# Designing a minibinder for a Herbaspirillum beta-hydroxylase domain

The surface this binder covers is a patch of strands, rich in hydrophobic side chains and bordered by loops and short helices that carry charged ones. It belongs to an aspartyl/asparaginyl beta-hydroxylase domain-containing protein from Herbaspirillum. All structures and binding outcomes here are predictions, with no measured affinities behind them.

Target sequence: MPPFQYIASHLHLRPLEEHWQSIRDEYLQAAHRVVEWPEKDLHNGLWDVLGVHYPDQRMPGEMLCPVTHAIVRQIPGLFMAGFSVLRPGAMILPHRGAVEGVWRVHLGLICPPGAWLEVEGQRHVAREGKIVVFDDLRIHAAANQDDSDRVVLIVDVWKDGHSP

Starting binder, 90 residues: MKLWEKLGISEEVYDKVVEVAWEILREFSRETGEANLEKVLEENLDEIVDEVMKKFKERNGIPAPSREKVVAILKHITKGYAEFVRLFRP

The two are predicted to dock like this:
Amino acid sequence: MPPFQYIASHLHLRPLEEHWQSIRDEYLQAAHRVVEWPEKDLHNGLWDVLGVHYPDQRMPGEMLCPVTHAIVRQIPGLFMAGFSVLRPGAMILPHRGAVEGVWRVHLGLICPPGAWLEVEGQRHVAREGKIVVFDDLRIHAAANQDDSDRVVLIVDVWKDGHSP
Amino acid sequence: MKLWEKLGISEEVYDKVVEVAWEILREFSRETGEANLEKVLEENLDEIVDEVMKKFKERNGIPAPSREKVVAILKHITKGYAEFVRLFRP
Repeated sequence: MPPFQYIASHLHLRPLEEHWQSIRDEYLQAAHRVVEWPEKDLHNGLWDVLGVHYPDQRMPGEMLCPVTHAIVRQIPGLFMAGFSVLRPGAMILPHRGAVEGVWRVHLGLICPPGAWLEVEGQRHVAREGKIVVFDDLRIHAAANQDDSDRVVLIVDVWKDGHSP
Repeated sequence: MKLWEKLGISEEVYDKVVEVAWEILREFSRETGEANLEKVLEENLDEIVDEVMKKFKERNGIPAPSREKVVAILKHITKGYAEFVRLFRP
């Protein structure tokens, strides 16, 4: 099974690609509020996140990014969402995610060509306004070998379209 | 039952407390160099609660909810953030 899927296989994700510029603009307004990712043993300290949605919570990004929050809430099976920022020189070592039964979606917002995601040895370079979908339980890694930030919106959705 | 319903406050007041709470938690995290917000809260509880209640009043022109309610909100959001961080792994 190929490691990467795209919008044609996940048409319920269209709101992400349709509204990507509004999402990016909102990120840019909130960028100073991004908090460093606390799990240091997987990265070299140059990876930051801003949580937008998590069940039964008011995440910081929900209030800072109300348009983005409204867009992700349209998605059937939404589990969680947040902005993910790889600073220049960031490295995320090979690992597996923690959640069974979800698709992990990356929407490209700021996509320098020297930044990449790798799933089971295959590289993907994010494209602005486009999604990529993968199973993050497969071994994956990422790096930013460019001189500007790589920013994606990460959205995890239940594979069966079912929010618990 | 939603937490604001359990606490006997409106959703609007709850959201305004949460907004201030994130700002204060971020400030303490930066000042202490500690990224684990549950630990930040545990180690600085009284100071964080005082700052949340003070800033809530300054921003909104009305008294904050009781100290006990503010503590409950802070514990809830820091616990939820810790869960998010654990599951949102890259």

The binder's helix 2 lies along target R33, R58, P60 and M63, while helix 4 and the tail after it cover the strands. Each candidate is made from the current lead, initially the starting binder, and compared with it. Substitutions carry forward only when a candidate takes the lead.

## Helix 4 and its surroundings

What happens with R to Q at position 26, F to W at 84, L to D at 87 and P to S at 90?

Result: This is a better predicted binder and becomes the current lead. Binder W84 reaches target W37 and V49, which the smaller F84 missed, though it gives up target A81. D87 keeps the leucine's neighbours and adds a hydrogen bond to target Y54. Q26 hydrogen-bonds to target R33, removing a positive charge from beside that arginine, and S90 preserves the backbone bonds to target H95 and H140. The credit cannot be divided among the four.

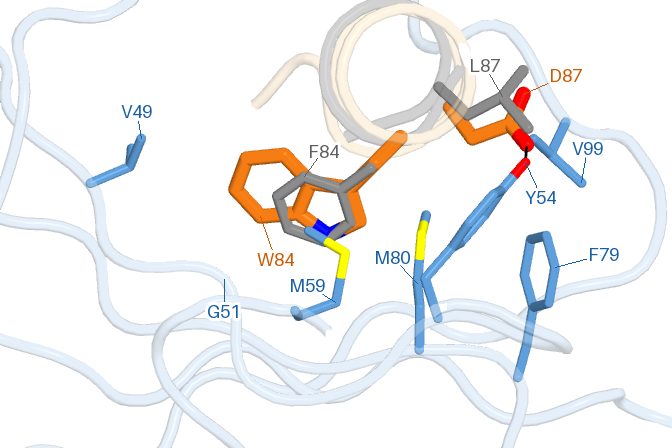
F to W at 84 and L to D at 87 near target V49, Y54 and M80, with old side chains gray, new ones orange and target residues blue. These views use one predicted model apiece and draw its polar contacts as dashes; the discussion ignores those that don't recur across predictions.

What about E to V at position 83, in helix 4?

Result: Predicted binding is essentially unchanged. Either side chain rests against target Y54, so the charge seems dispensable.

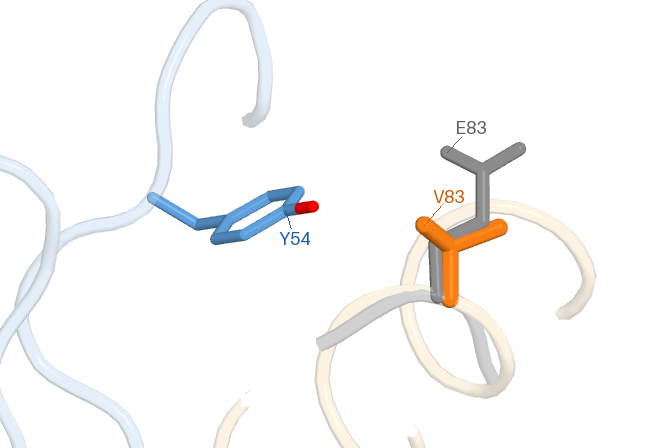
E to V at 83, beside target Y54.

## The loop after helix 2 and nearby helices

How does the binder fare with Y to G at position 14, Q to Y at 26, A to K at 35 and G to S at 80?

Result: It is a poorer predicted binder. Binder Y26 loses the glutamine's hydrogen bond to target R33, and K35 brings a positive charge against target K40. G14 gives up only a faint contact, but glycine may loosen helix 2. S80 now leans on target Q57. Any of these could contribute.

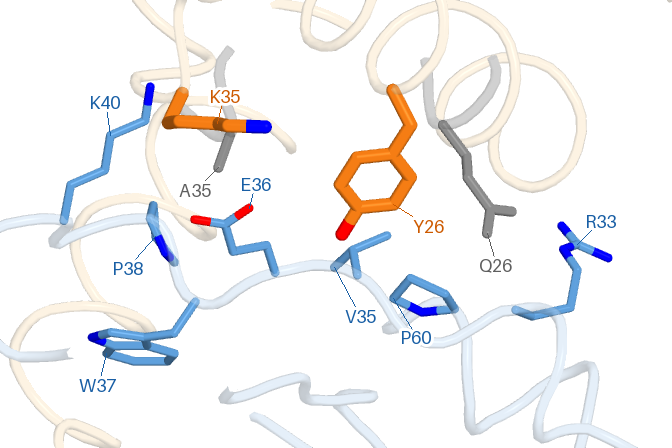
A to K at 35 and Q to Y at 26, with target R33, V35, P38 and K40.

Suppose the only substitution is A to G at position 35, in the loop?

Result: We get a better predicted binder, which takes over as the current lead. The alanine sat against target E36 and P38, whereas glycine only grazes them. Elsewhere, binder D15, E23 and S29 gain contact with target M63, R33 and V35, respectively. Perhaps a smaller, more flexible residue lets helix 2 settle closer.

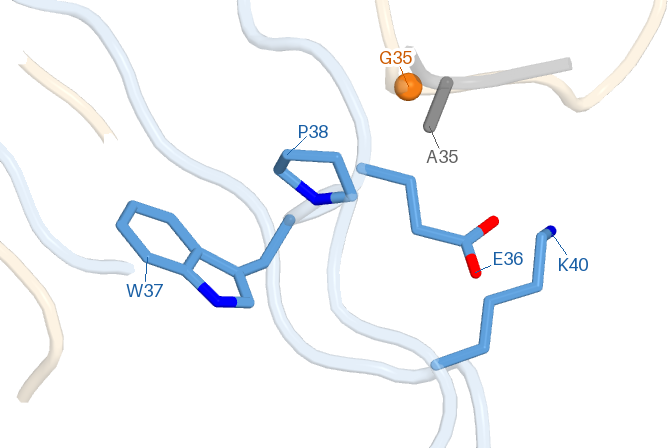
A to G at 35, near target E36, P38 and K40.

Next door, what does E to D at position 34 do?

Result: The candidate is about level with the current lead. The shorter acid loses a marginal contact with target K40, which apparently matters little.

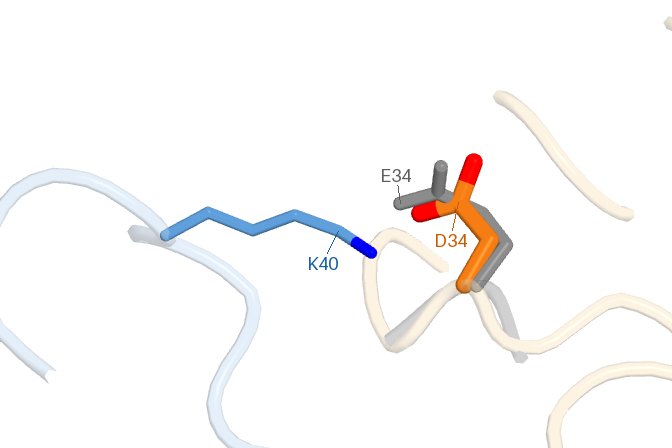
E to D at 34, with target K40.

## The strand patch

What follows from E to D at position 11, E to Q at 23, G to L at 80 and F to H at 88?

Result: The combination makes a poorer predicted binder. Binder F88 nestled among target W37, M80, A81, G82 and I154. The smaller, more polar histidine loses A81 and G82, a plausible but unisolated cause. Q23 also draws away from target R33. D11 retains the salt bridge to target R58, and L80 adds contacts with target Y54, Q57 and M59, without rescuing the candidate.

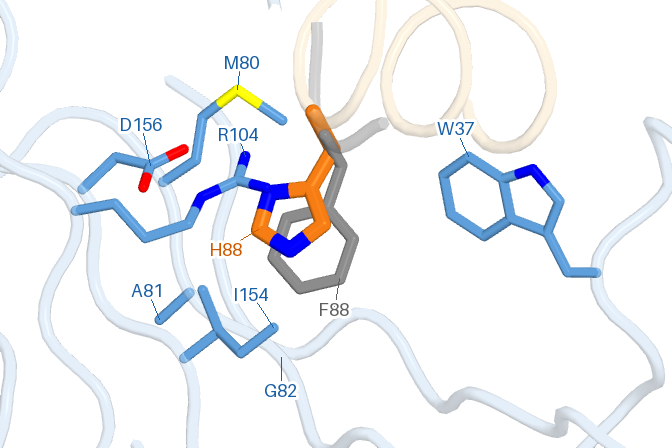
F to H at 88, among target W37, M80, A81, G82 and I154.

And G to S at position 33, W to Y at 84, D to F at 87 and F to M at 88?

Result: This too is a poorer predicted binder. Binder Y84 falls short of target W37 and V49, M88 loses target G82, and F87 trades the hydrogen bond to target Y54 for a backbone bond to target R104. S33 keeps its backbone bond to target K40. Thinner packing on the strands may be responsible, though the substitutions are not separated.

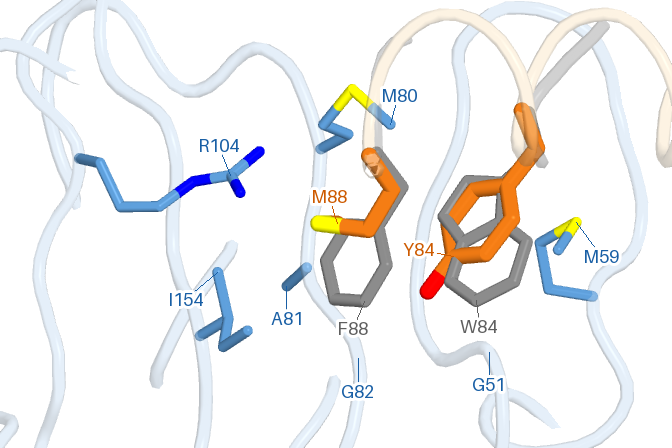
W to Y at 84 and F to M at 88, with target G51, M59, M80 and I154.

What does W to L at position 84 do by itself?

Result: It gives a far poorer predicted binder. Leucine keeps target Y54 and M59 but loses W37, V49, G51 and M80. Because this substitution stands alone, it strongly suggests that the site needs a broad side chain to span it, as tryptophan's fused rings do.

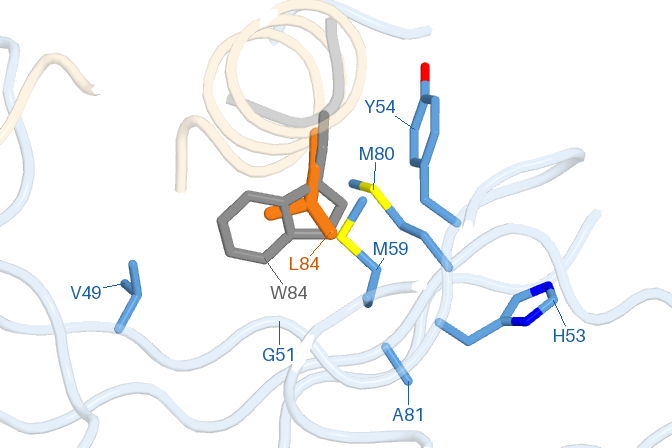
W to L at 84, with target V49, G51, Y54, M59 and M80.

## The rim of the interface

Now consider E to Y at position 23, G to Y at 33, E to W at 34 and G to K at 35. What would you expect?

Result: The candidate is a much poorer predicted binder. Binder Y33 loses the backbone bond to target K40, and Y23 hardly reaches target R33. W34 finds target V35 while K35 only brushes target P38, and binder Q26 and S29 both lose contacts. Replacing two glycines with bulky residues may reshape the loop and disturb helix 2.

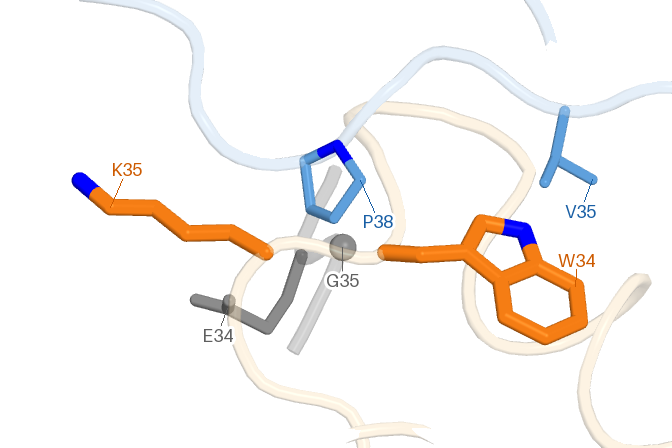
G to K at 35 and E to W at 34 near target V35 and P38, with the old binder laid onto the new pose.

Does R to H at position 30, in helix 2, make a difference?

Result: Predicted binding stays about the same. Histidine relieves the closeness of like charges with target R33, and the hydrogen bond moves from the backbone of target H32 to that of V34. Binder S29 loses target V35, so the effects may cancel.

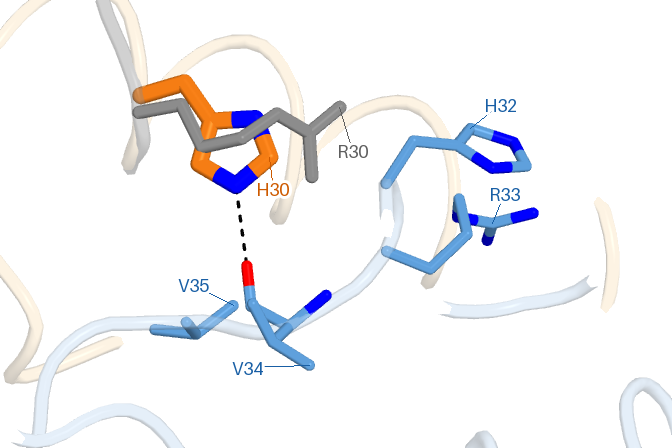
R to H at 30, near target H32, R33 and V34.

How about H to Y at position 76, in helix 4?

Result: The prediction is comparable to the current lead's. Histidine skimmed target Q57, while tyrosine lies against it and hydrogen-bonds to the backbone of target D56. These extra contacts bring no evident gain.

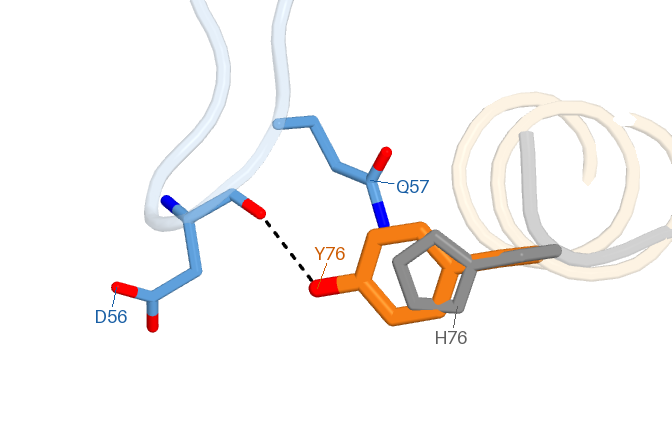
H to Y at 76, with target D56 and Q57.

What if helix 2 takes Y to F at position 14?

Result: There is no clear change in predicted binding. Both rings only graze target R58, so the hydroxyl appears unnecessary.

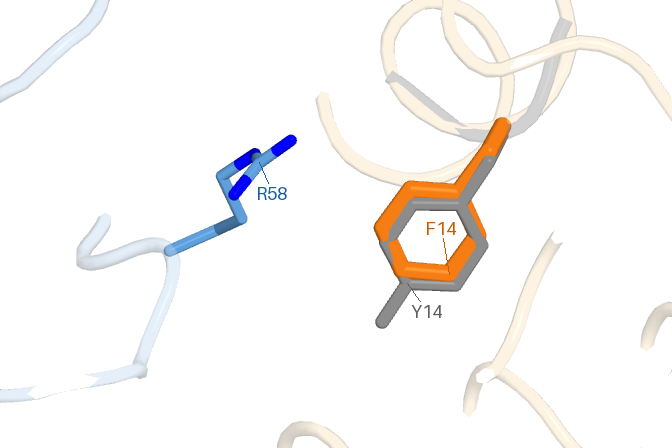
Y to F at 14, beside target R58.

## The chain ends and helix 2

Where do E to W at position 11, W to Q at 22, E to G at 83 and S to T at 90 take us?

Result: They yield a poorer predicted binder. Binder W11 cannot form the salt bridge to target R58. Q22 keeps the hydrogen bond to that residue's backbone but loses the tryptophan's packing against target R58 and M59. G83 gains a backbone bond to target Y54, though it may weaken helix 4. T90 preserves the serine's contacts, making it a less likely cause.

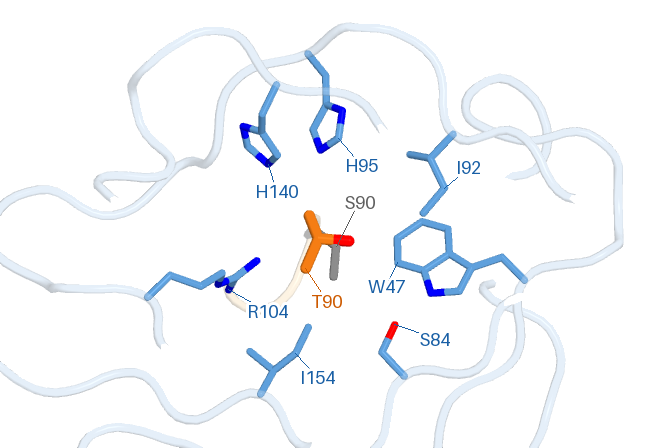
S to T at 90, with target W47, H95 and H140.

What comes of M to L at position 1?

Result: The two designs are similar predicted binders. Neither residue makes lasting contact with the target.

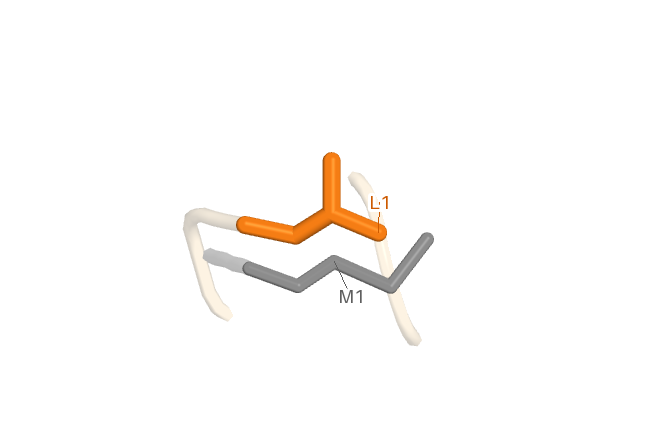
M to L at 1, with no target residue close enough to draw.

What is the effect of E to Y at position 23, Q to Y at 26, E to Q at 34 and R to Y at 89?

Result: A far poorer predicted binder emerges. Binder Y89 touches more target residues than the arginine, yet loses the salt bridge to target E39 and the backbone bond to target R104. Y26 forfeits its hydrogen bonds to target R33, although Y23 still lies against that arginine. Q34 drifts from target K40. Added aromatic packing seems a poor exchange for these polar links, but no single substitution can be blamed.

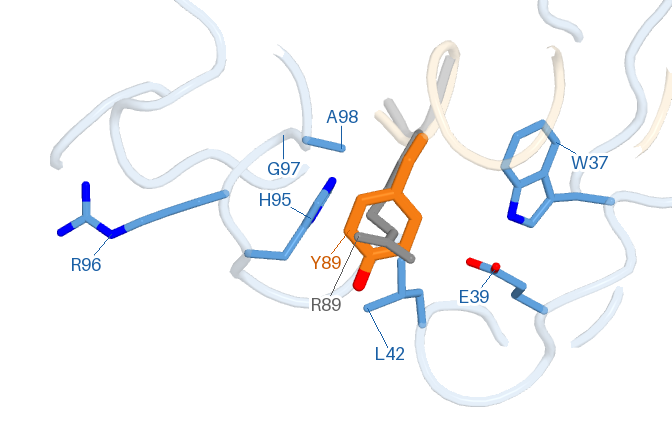
R to Y at 89, with target W37, E39, L42 and H95.

## The whole interface

The best design carries Q26, G35, W84, D87 and S90. It is a better predicted binder than the start, with a confidently modelled interface.

Final sequence: MKLWEKLGISEEVYDKVVEVAWEILQEFSRETGEGNLEKVLEENLDEIVDEVMKKFKERNGIPAPSREKVVAILKHITKGYAEWVRDFRS

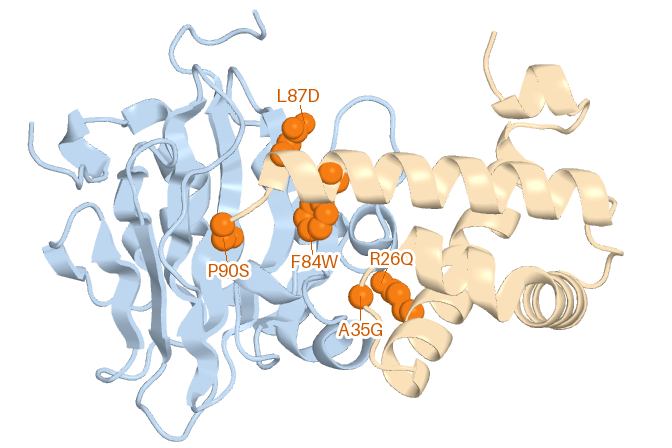
The final complex, with the target pale blue, the binder pale orange and side chains that differ from the start as orange spheres.

What does this target want? The predictions most clearly favor tryptophan at binder position 84, spanning target W37, V49, G51, Y54, M59 and M80, and glycine over alanine at 35.

With less certainty, since these positions changed only in groups, they favor F88 on the hydrophobic strands, D87 bonded to target Y54, and R89 paired with target E39. Along helix 2 they favor an acid at 11 and W22 beside target R58, with Q26 bonded to target R33. The tail's backbone holds target R104, H95 and H140.

Binder positions 1, 14, 30, 34, 76 and 83 tolerate the single substitutions tried, without predicted gain. The models argue against shrinking the aromatics at 84 and 88, crowding the loop at 33 to 35, or trading salt bridges and hydrogen bonds for bulk.